The target is a YopX domain-containing protein from Bacilli, or possibly one domain of it. The binding site spans several strands and nearby loops, mixing acidic and hydrophobic side chains. All structures and binding outcomes here were computed, not measured.

Target sequence: MNDSIYRSEKIVKIRILKDVFWEDWGTLRKVFKKGHICKARETFLDGESIGVSAESQFYEGVSDGLSDDEYEIIEEVAE

Starting nanobody (VHH): QVQLQESGGGLVQPGGSLRLSCAASGTSRGLSHAGWYRQAPGKERELVASIIGYDRKKYAESVEGRFTISRDNVKNTLYLQMNSLKPEDTAMYYCRDFLRNSWGQGTQVTVSS

Computed backbone of the complex, before any changes:
């Protein structure tokens, strides 16, 4: 009976640790900029954090997941 | 917004094989944390297989040894290889991106003689 997964999320405040680029049609866009602070959603599977996703502060409608070396959590925000 | 599109379902005889695909768009990072679910008529949607991070894979007991989850990071595509199919595997199969909590529309798998 271990065929389910419990997913949850919480809002956190993160600092971006390196520039992150999207490549679209041969064009690179800097969607996250090193040093910036933004809100993110931290996702947990069965109580274990698997990472965060955030919206770009520079491109409307752009959001993506961040790798562990691209952010640090600086504050948990109550839901 | 990530968008997920499943394909590869169909009608197959018991003992046959199918490979399901889930193509992701709207992300440059791909599907690092994703899984396949299925829902048979009158039943709740259940997790079939998951892949977390680089290569941490889990399978439902009912499919272990028969199904294999994999990912192609170049194509941003998640796969489910289904071998030795049984009538009880008949269901709508859904792809889920766990990090972004997105679902695909589903692809039907029917195992029948």
């Amino acid at each position: 009976m271990n065929d389910s997964i419990y997913r949850s999320e919480k809002i956190v405040k993160i600092r971006i640790l390196k520039d992150v680029f999207w490549e679209d049609w041969g064009t690179l866009r800097k969607v996250f900029k090193k040093g910036h602070i933004c809100k993110a959603r931290e996702t947990f599977l069965d109580g274990e954090s698997i990472g965060v996703s955030a919206e770009s502060q520079f491109y409307e409608g752009v959001s993506d997941g961040l790798s562990d070396d691209e952010y640090e959590i600086i504050e948990e925000v109550a839901e | 917004q990530v968008q997920l599109q499943e394909s590869g379902g169909g009608l197959v005889q018991p003992g046959g094989s199918l490979r399901l695909s889930c193509a992701a768009s709207g992300t440059s990072r791909g599907l690092s944390h994703a899984g396949w679910y299925r829902q048979a008529p009158g039943k709740e949607r259940e997790l079939v297989a998951s892949i977390i991070g680089y290569d941490r894979k889990k399978y439902a007991e009912s499919v272990e040894g028969r199904f294999t989850i994999s990912r192609d990071n170049v194509k941003n595509t998640l796969y489910l290889q289904m071998n030795s199919l049984k009538p009880e595997d008949t269901a709508m199969y859904y792809c889920r991106d766990f990090l972004r909590n997105s679902w695909g529309q589903g692809t039907q798998v029917t195992v029948s003689s």

Numbering runs sequentially along each chain, without an antibody scheme. At the start, the binder's CDR1 lay against target Trp22, Asp64 and Glu70, its CDR2 reached target Leu45 and Glu48, and its CDR3 ran beside target Arg7. This design was the first lead.

Step 1 introduced T27F and S28E, and the variant was predicted to associate less readily than the current lead. Binder Thr27 and Ser28 had both hydrogen-bonded to target Asp64. Both hydroxyls were now gone, and the new glutamate may have been repelled by this acidic patch, though no reliable pose emerged to confirm it.

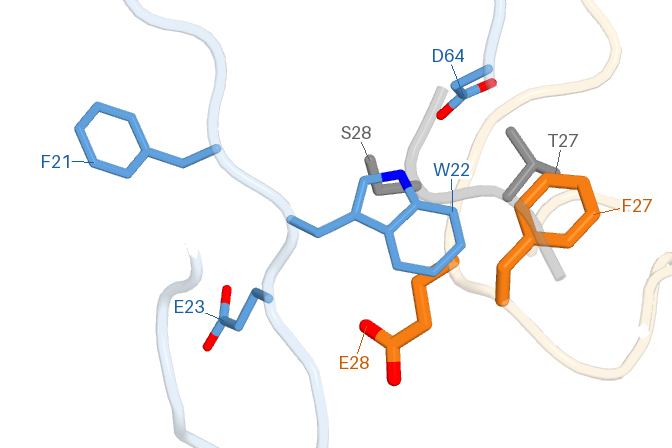
T27F and S28E laid onto the earlier pose near target Trp22, Glu23 and Asp64, with old side chains gray, new ones orange and target residues blue. Throughout, dashed lines are the polar contacts of just the one model drawn; only those that persist from model to model count as bonds in the text.

Step 2 combined S28Y, G53K, F98Y and N101D, and the modelled complex strengthened. Binder Tyr28 kept its contact with target Trp22 and added hydrogen bonds to Asp24 and the Glu23 backbone. Binder Lys53 and Asp101 formed new salt bridges with target Glu48 and Arg7 respectively, while Tyr98 kept the phenylalanine's contacts. Better charge pairing plausibly helped, but credit could not be divided. This became the current lead.

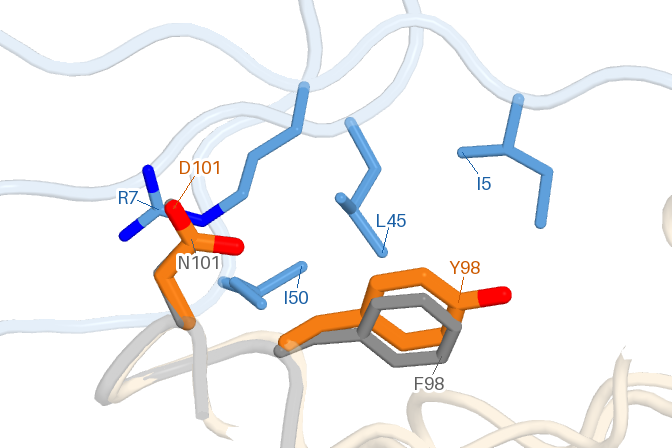
F98Y and N101D beside target Ile5, Arg7, Leu45 and Ile50.

Step 3 tried I52L, K53Q, R56G and L99Y, and predicted binding deteriorated sharply. Binder Leu52 only grazed target Leu45, and Tyr99 reached target Gly65 but lost a backbone hydrogen bond to Thr43. Removing binder Lys53 and Arg56 erased both salt bridges to target Glu48, a likely cost. The lead stayed.

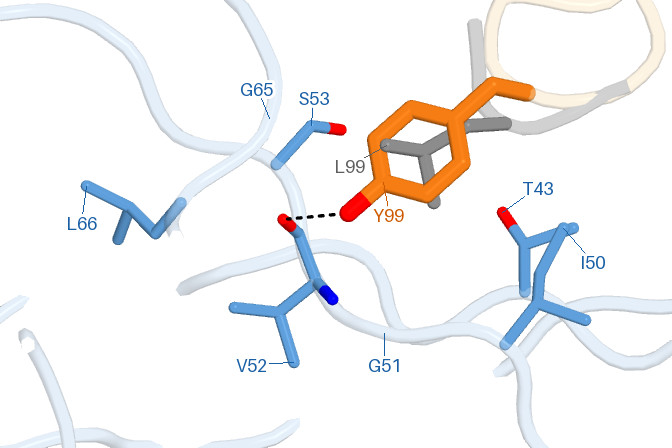
L99Y among target Thr43, Ile50, Val52 and Gly65.

Step 4 made Y28H, R29K, K58I and D101T, giving a variant expected to bind less readily. Binder Lys29 preserved the salt bridge to target Glu70, and Ile58 hardly met the target. However, binder His28 lost target Glu23, Thr101 could not pair with the charge of target Arg7, and Arg56 let go of target Glu48. These losses may have added up, and the variant was dropped.

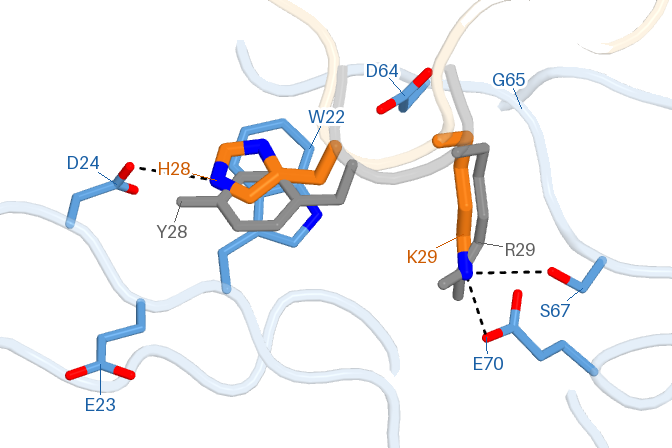
Y28H and R29K near target Trp22, Asp24, Asp64 and Glu70.

Step 5 tested I52L alone, and the computed complex strengthened. Binder Leu52 made less contact with target Leu45 than isoleucine had, but binder His33 took up that contact, and Lys53 switched its salt bridge from target Glu48 to Asp68. The benefit may have been indirect, through neighbours resettling. The mutation was carried forward.

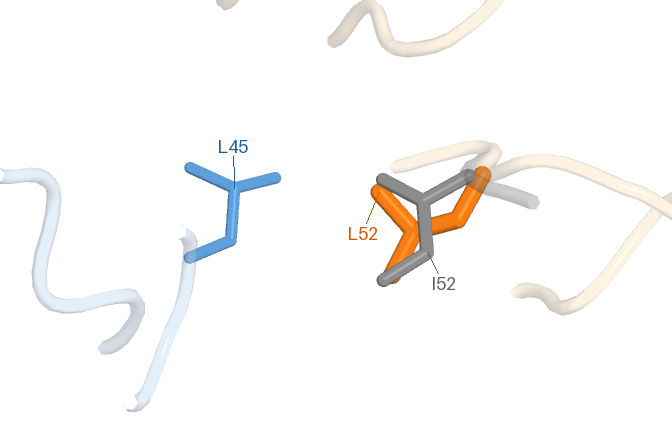
I52L beside target Leu45.

Step 6 brought Y98L, R100A and D101Q, and predicted binding fell steeply. Binder Leu98 no longer covered target Ile5 and Leu45, and the salt bridges from binder positions 100 and 101 to target Asp64 and Arg7 vanished. Gln101 found target Glu9 instead, and the pose shifted, suggesting that these CDR3 side chains together held it in place. The lead was unchanged.

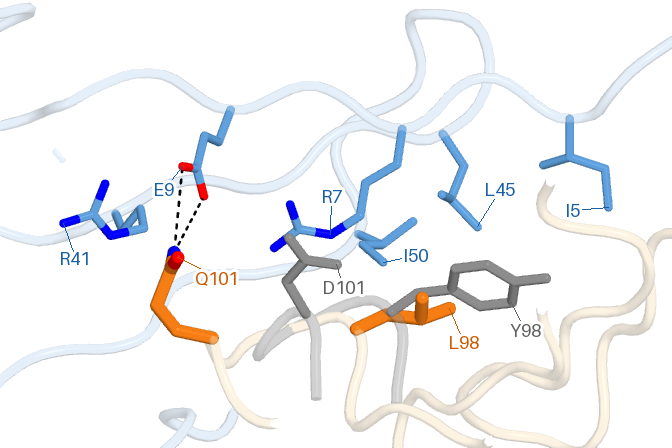
Y98L and D101Q near target Ile5, Arg7, Glu9 and Leu45.

Step 7 combined R29I, L52I, R56L and D101E, and the variant was predicted to associate far less readily. It could not be placed with confidence and was discarded. Hydrophobic residues had replaced the binder arginines paired with target Glu70 and Glu48, a plausible cause, although the other two mutations may have contributed.

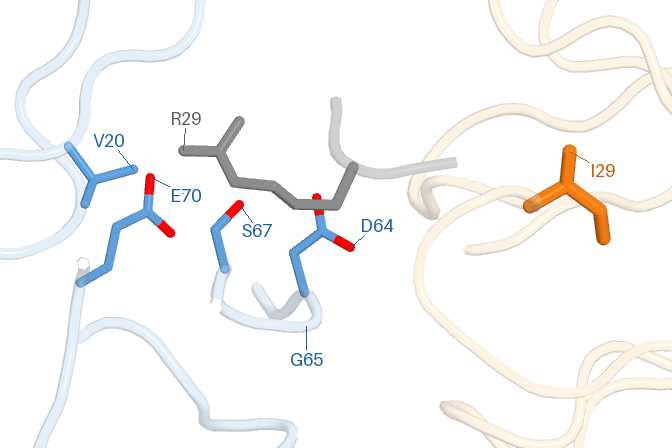
R29I laid onto the earlier pose near target Asp64, Ser67 and Glu70.

Step 8 made K57L, and the modelled complex stayed about as strong as before. Neither lysine nor leucine at this CDR2 position made lasting contact with the target, which probably explains the tolerance. The mutation was not adopted at this step.

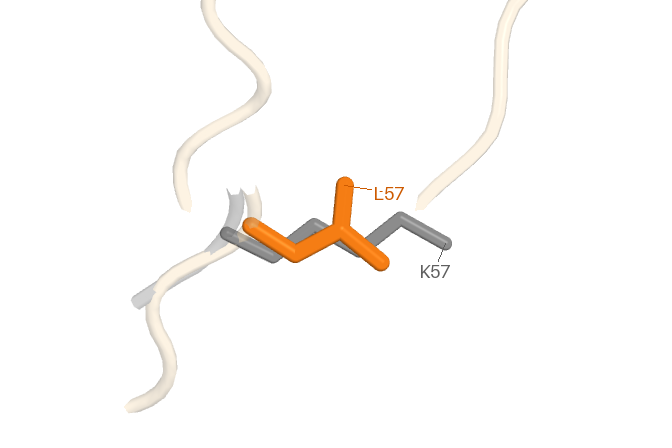
K57L, with no target residue close enough to draw.

Step 9 tried T27V, R29P, R56N and D101E, and predicted binding deteriorated badly. No trustworthy pose was found. Valine lacks the hydroxyl that binder Thr27 offered target Asp64, and the arginines facing target Glu70 and Glu48 were again removed. Proline may also have distorted CDR1. The lead stood.

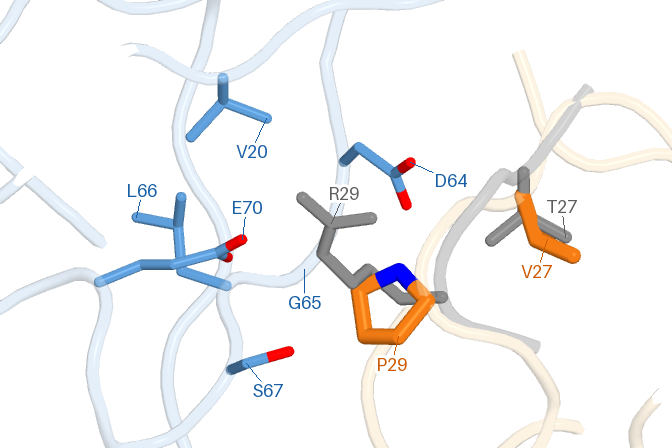
T27V and R29P near target Asp64, Ser67 and Glu70.

Step 10 tested A34V, giving a variant expected to associate about as readily as the current lead. Binder position 34 stayed clear of the target. Elsewhere, binder Lys53 replaced Arg56 as the partner of target Glu48, among other small exchanges that apparently balanced out. The lead was retained.

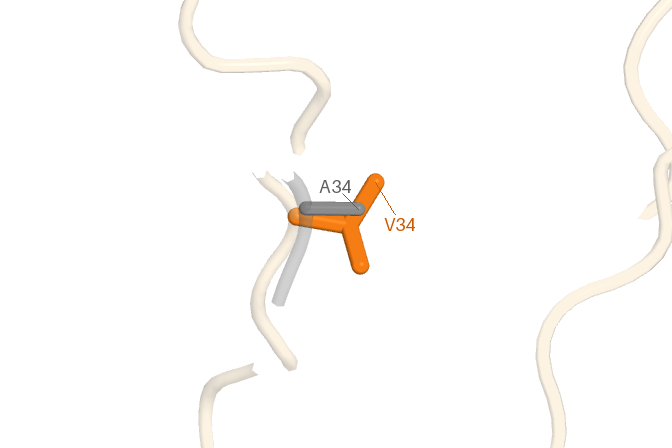
A34V, with no target residue within drawing range.

Step 11 introduced H33Y, Y98L and L99G, and the computed complex weakened greatly. The pose became uncertain, so any explanation was tentative. Binder His33, Tyr98 and Leu99 had covered the hydrophobic surface formed by target Ile5, Leu45, Ile50 and Val52, and shrinking two of them probably left it poorly filled. The variant was set aside.

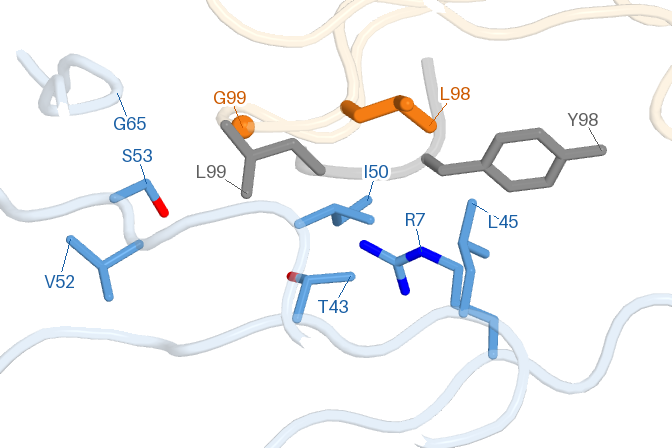
Y98L and L99G near target Arg7, Leu45, Ile50 and Val52.

Step 12 made R29E alone, and predicted binding deteriorated. Binder Glu29 still hydrogen-bonded to target Ser67 and lay along Asp64 to Ser67, but the salt bridge with target Glu70 became an encounter between like charges. The extra packing apparently could not offset this reversal, so arginine stayed.

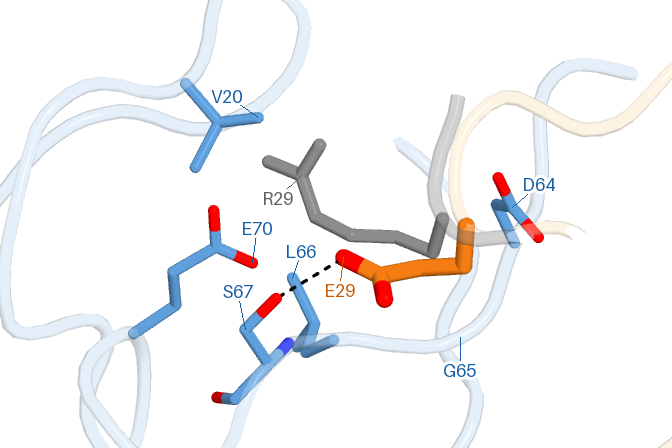
R29E beside target Asp64, Ser67 and Glu70.

Step 13 combined G30P, S32K and A34V, and the variant was predicted to associate more readily. None of these CDR1 residues contacted the target steadily, so direct contacts did not explain the gain. Replacing glycine with proline may have stiffened the loop. Elsewhere, binder Leu52 gained target Ile5, and Lys53 left target Asp68 for Glu48 and the Ser49 backbone. This became the current lead.

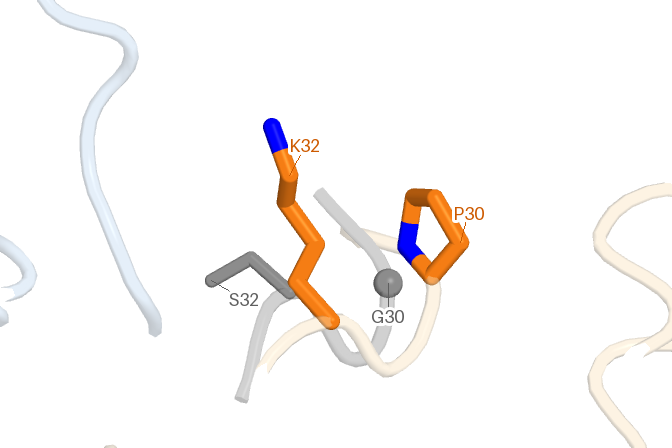
G30P and S32K, with no target residue near enough to show.

Step 14 tried Y28L, K53G and Y59Q, and the modelled complex weakened markedly. Binder Leu28 kept only target Trp22, losing the tyrosine's contacts with Val62 and Asp64. Binder Gly53 gave up target Glu48 and Ser49, while position 59 remained marginal. Either of the first two losses could have mattered, and the lead stayed.

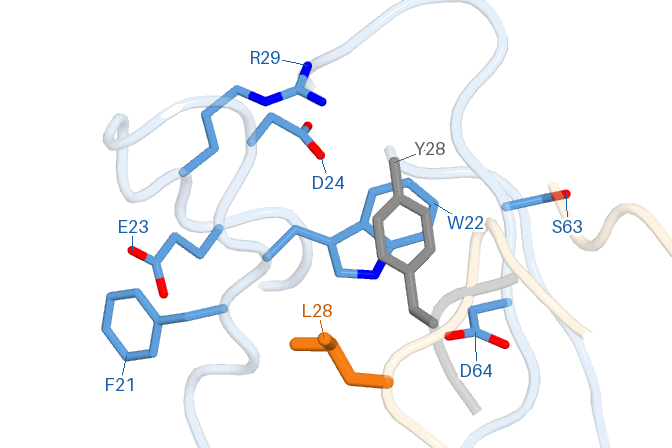
Y28L near target Trp22, Asp24 and Asp64.

Step 15 made Y28P, P30G, K32Y and L52I, and predicted binding dropped sharply. Binder Pro28 also retained only target Trp22 and, lacking an amide hydrogen, could not donate a backbone hydrogen bond to Asp64. Binder positions 30 and 32 stayed off the target, and Ile52 regained target Leu45. Losing the tyrosine was a likely contributor, though two earlier mutations were also reversed. None was kept.

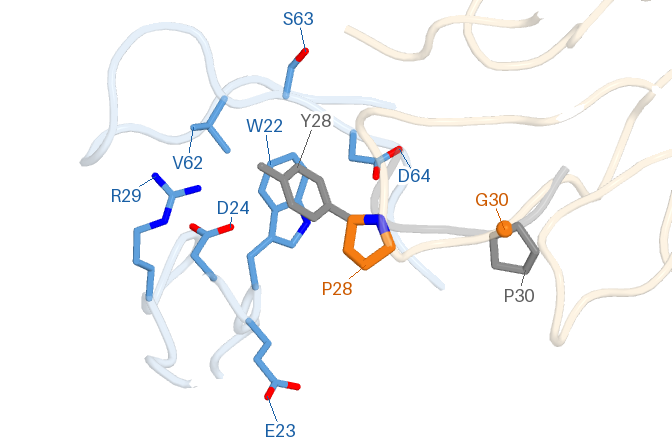
Y28P and P30G near target Trp22, Val62 and Asp64.

Step 16 paired K57L with L99F, giving a variant expected to associate more readily. Binder Leu57 again made no steady contact. Binder Phe99 lost the backbone hydrogen bond to target Thr43 but kept the one to Arg7, and its ring extended the packing from Gly51 and Val52 to Thr43, Ile50, Ser53 and Gly65. Since K57L alone had been neutral in an earlier lead, phenylalanine probably supplied the gain. Both were carried forward.

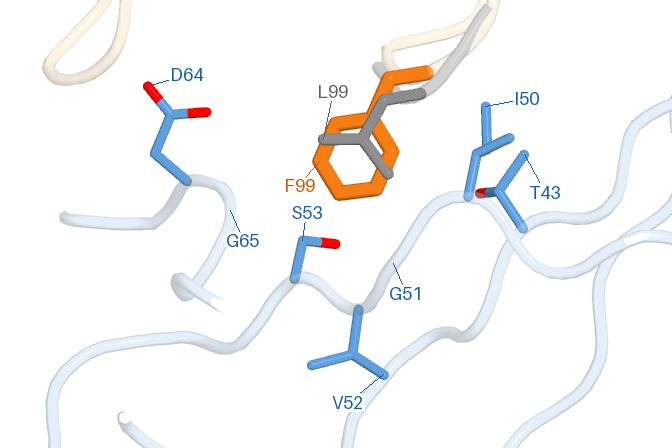
L99F among target Thr43, Ile50, Val52, Ser53 and Gly65.

This was the best design overall, with a confidently modelled interface and predicted binding far better than at the start. It carried S28Y, G30P, S32K, A34V, I52L, G53K, K57L, F98Y, L99F and N101D.

Final sequence: QVQLQESGGGLVQPGGSLRLSCAASGTYRPLKHVGWYRQAPGKERELVASILKYDRLKYAESVEGRFTISRDNVKNTLYLQMNSLKPEDTAMYYCRDYFRDSWGQGTQVTVSS

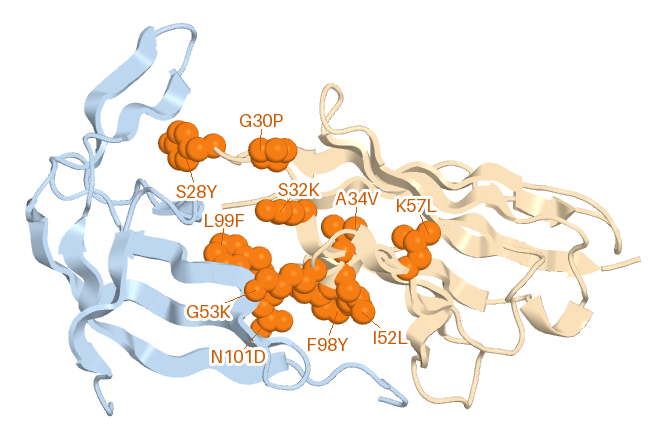
The whole final complex, with the target pale blue, the binder pale orange and side chains that differ from the start as orange spheres.

For this target, the predictions favored aromatic side chains at three binder positions: Tyr28 against target Trp22 and Asp64, Tyr98 over target Ile5 and Leu45, and Phe99 across target Ile50 to Ser53. Around them they favored complementary charges, with binder Arg29 facing target Glu70, Arg100 facing Asp64, Lys53 near Glu48 and Asp101 facing Arg7. Leucine was preferred at binder position 52, and a CDR1 carrying Pro30, Lys32 and Val34 did well without those residues touching the target.

The predictions disfavored acidic residues in the part of CDR1 facing target Asp64 and Glu70, smaller side chains at the three aromatic positions, and stripping the positive charges that CDR2 offered target Glu48. Of these warnings, only the charge reversal at position 29 was tested alone; the rest were inferred from combined mutations.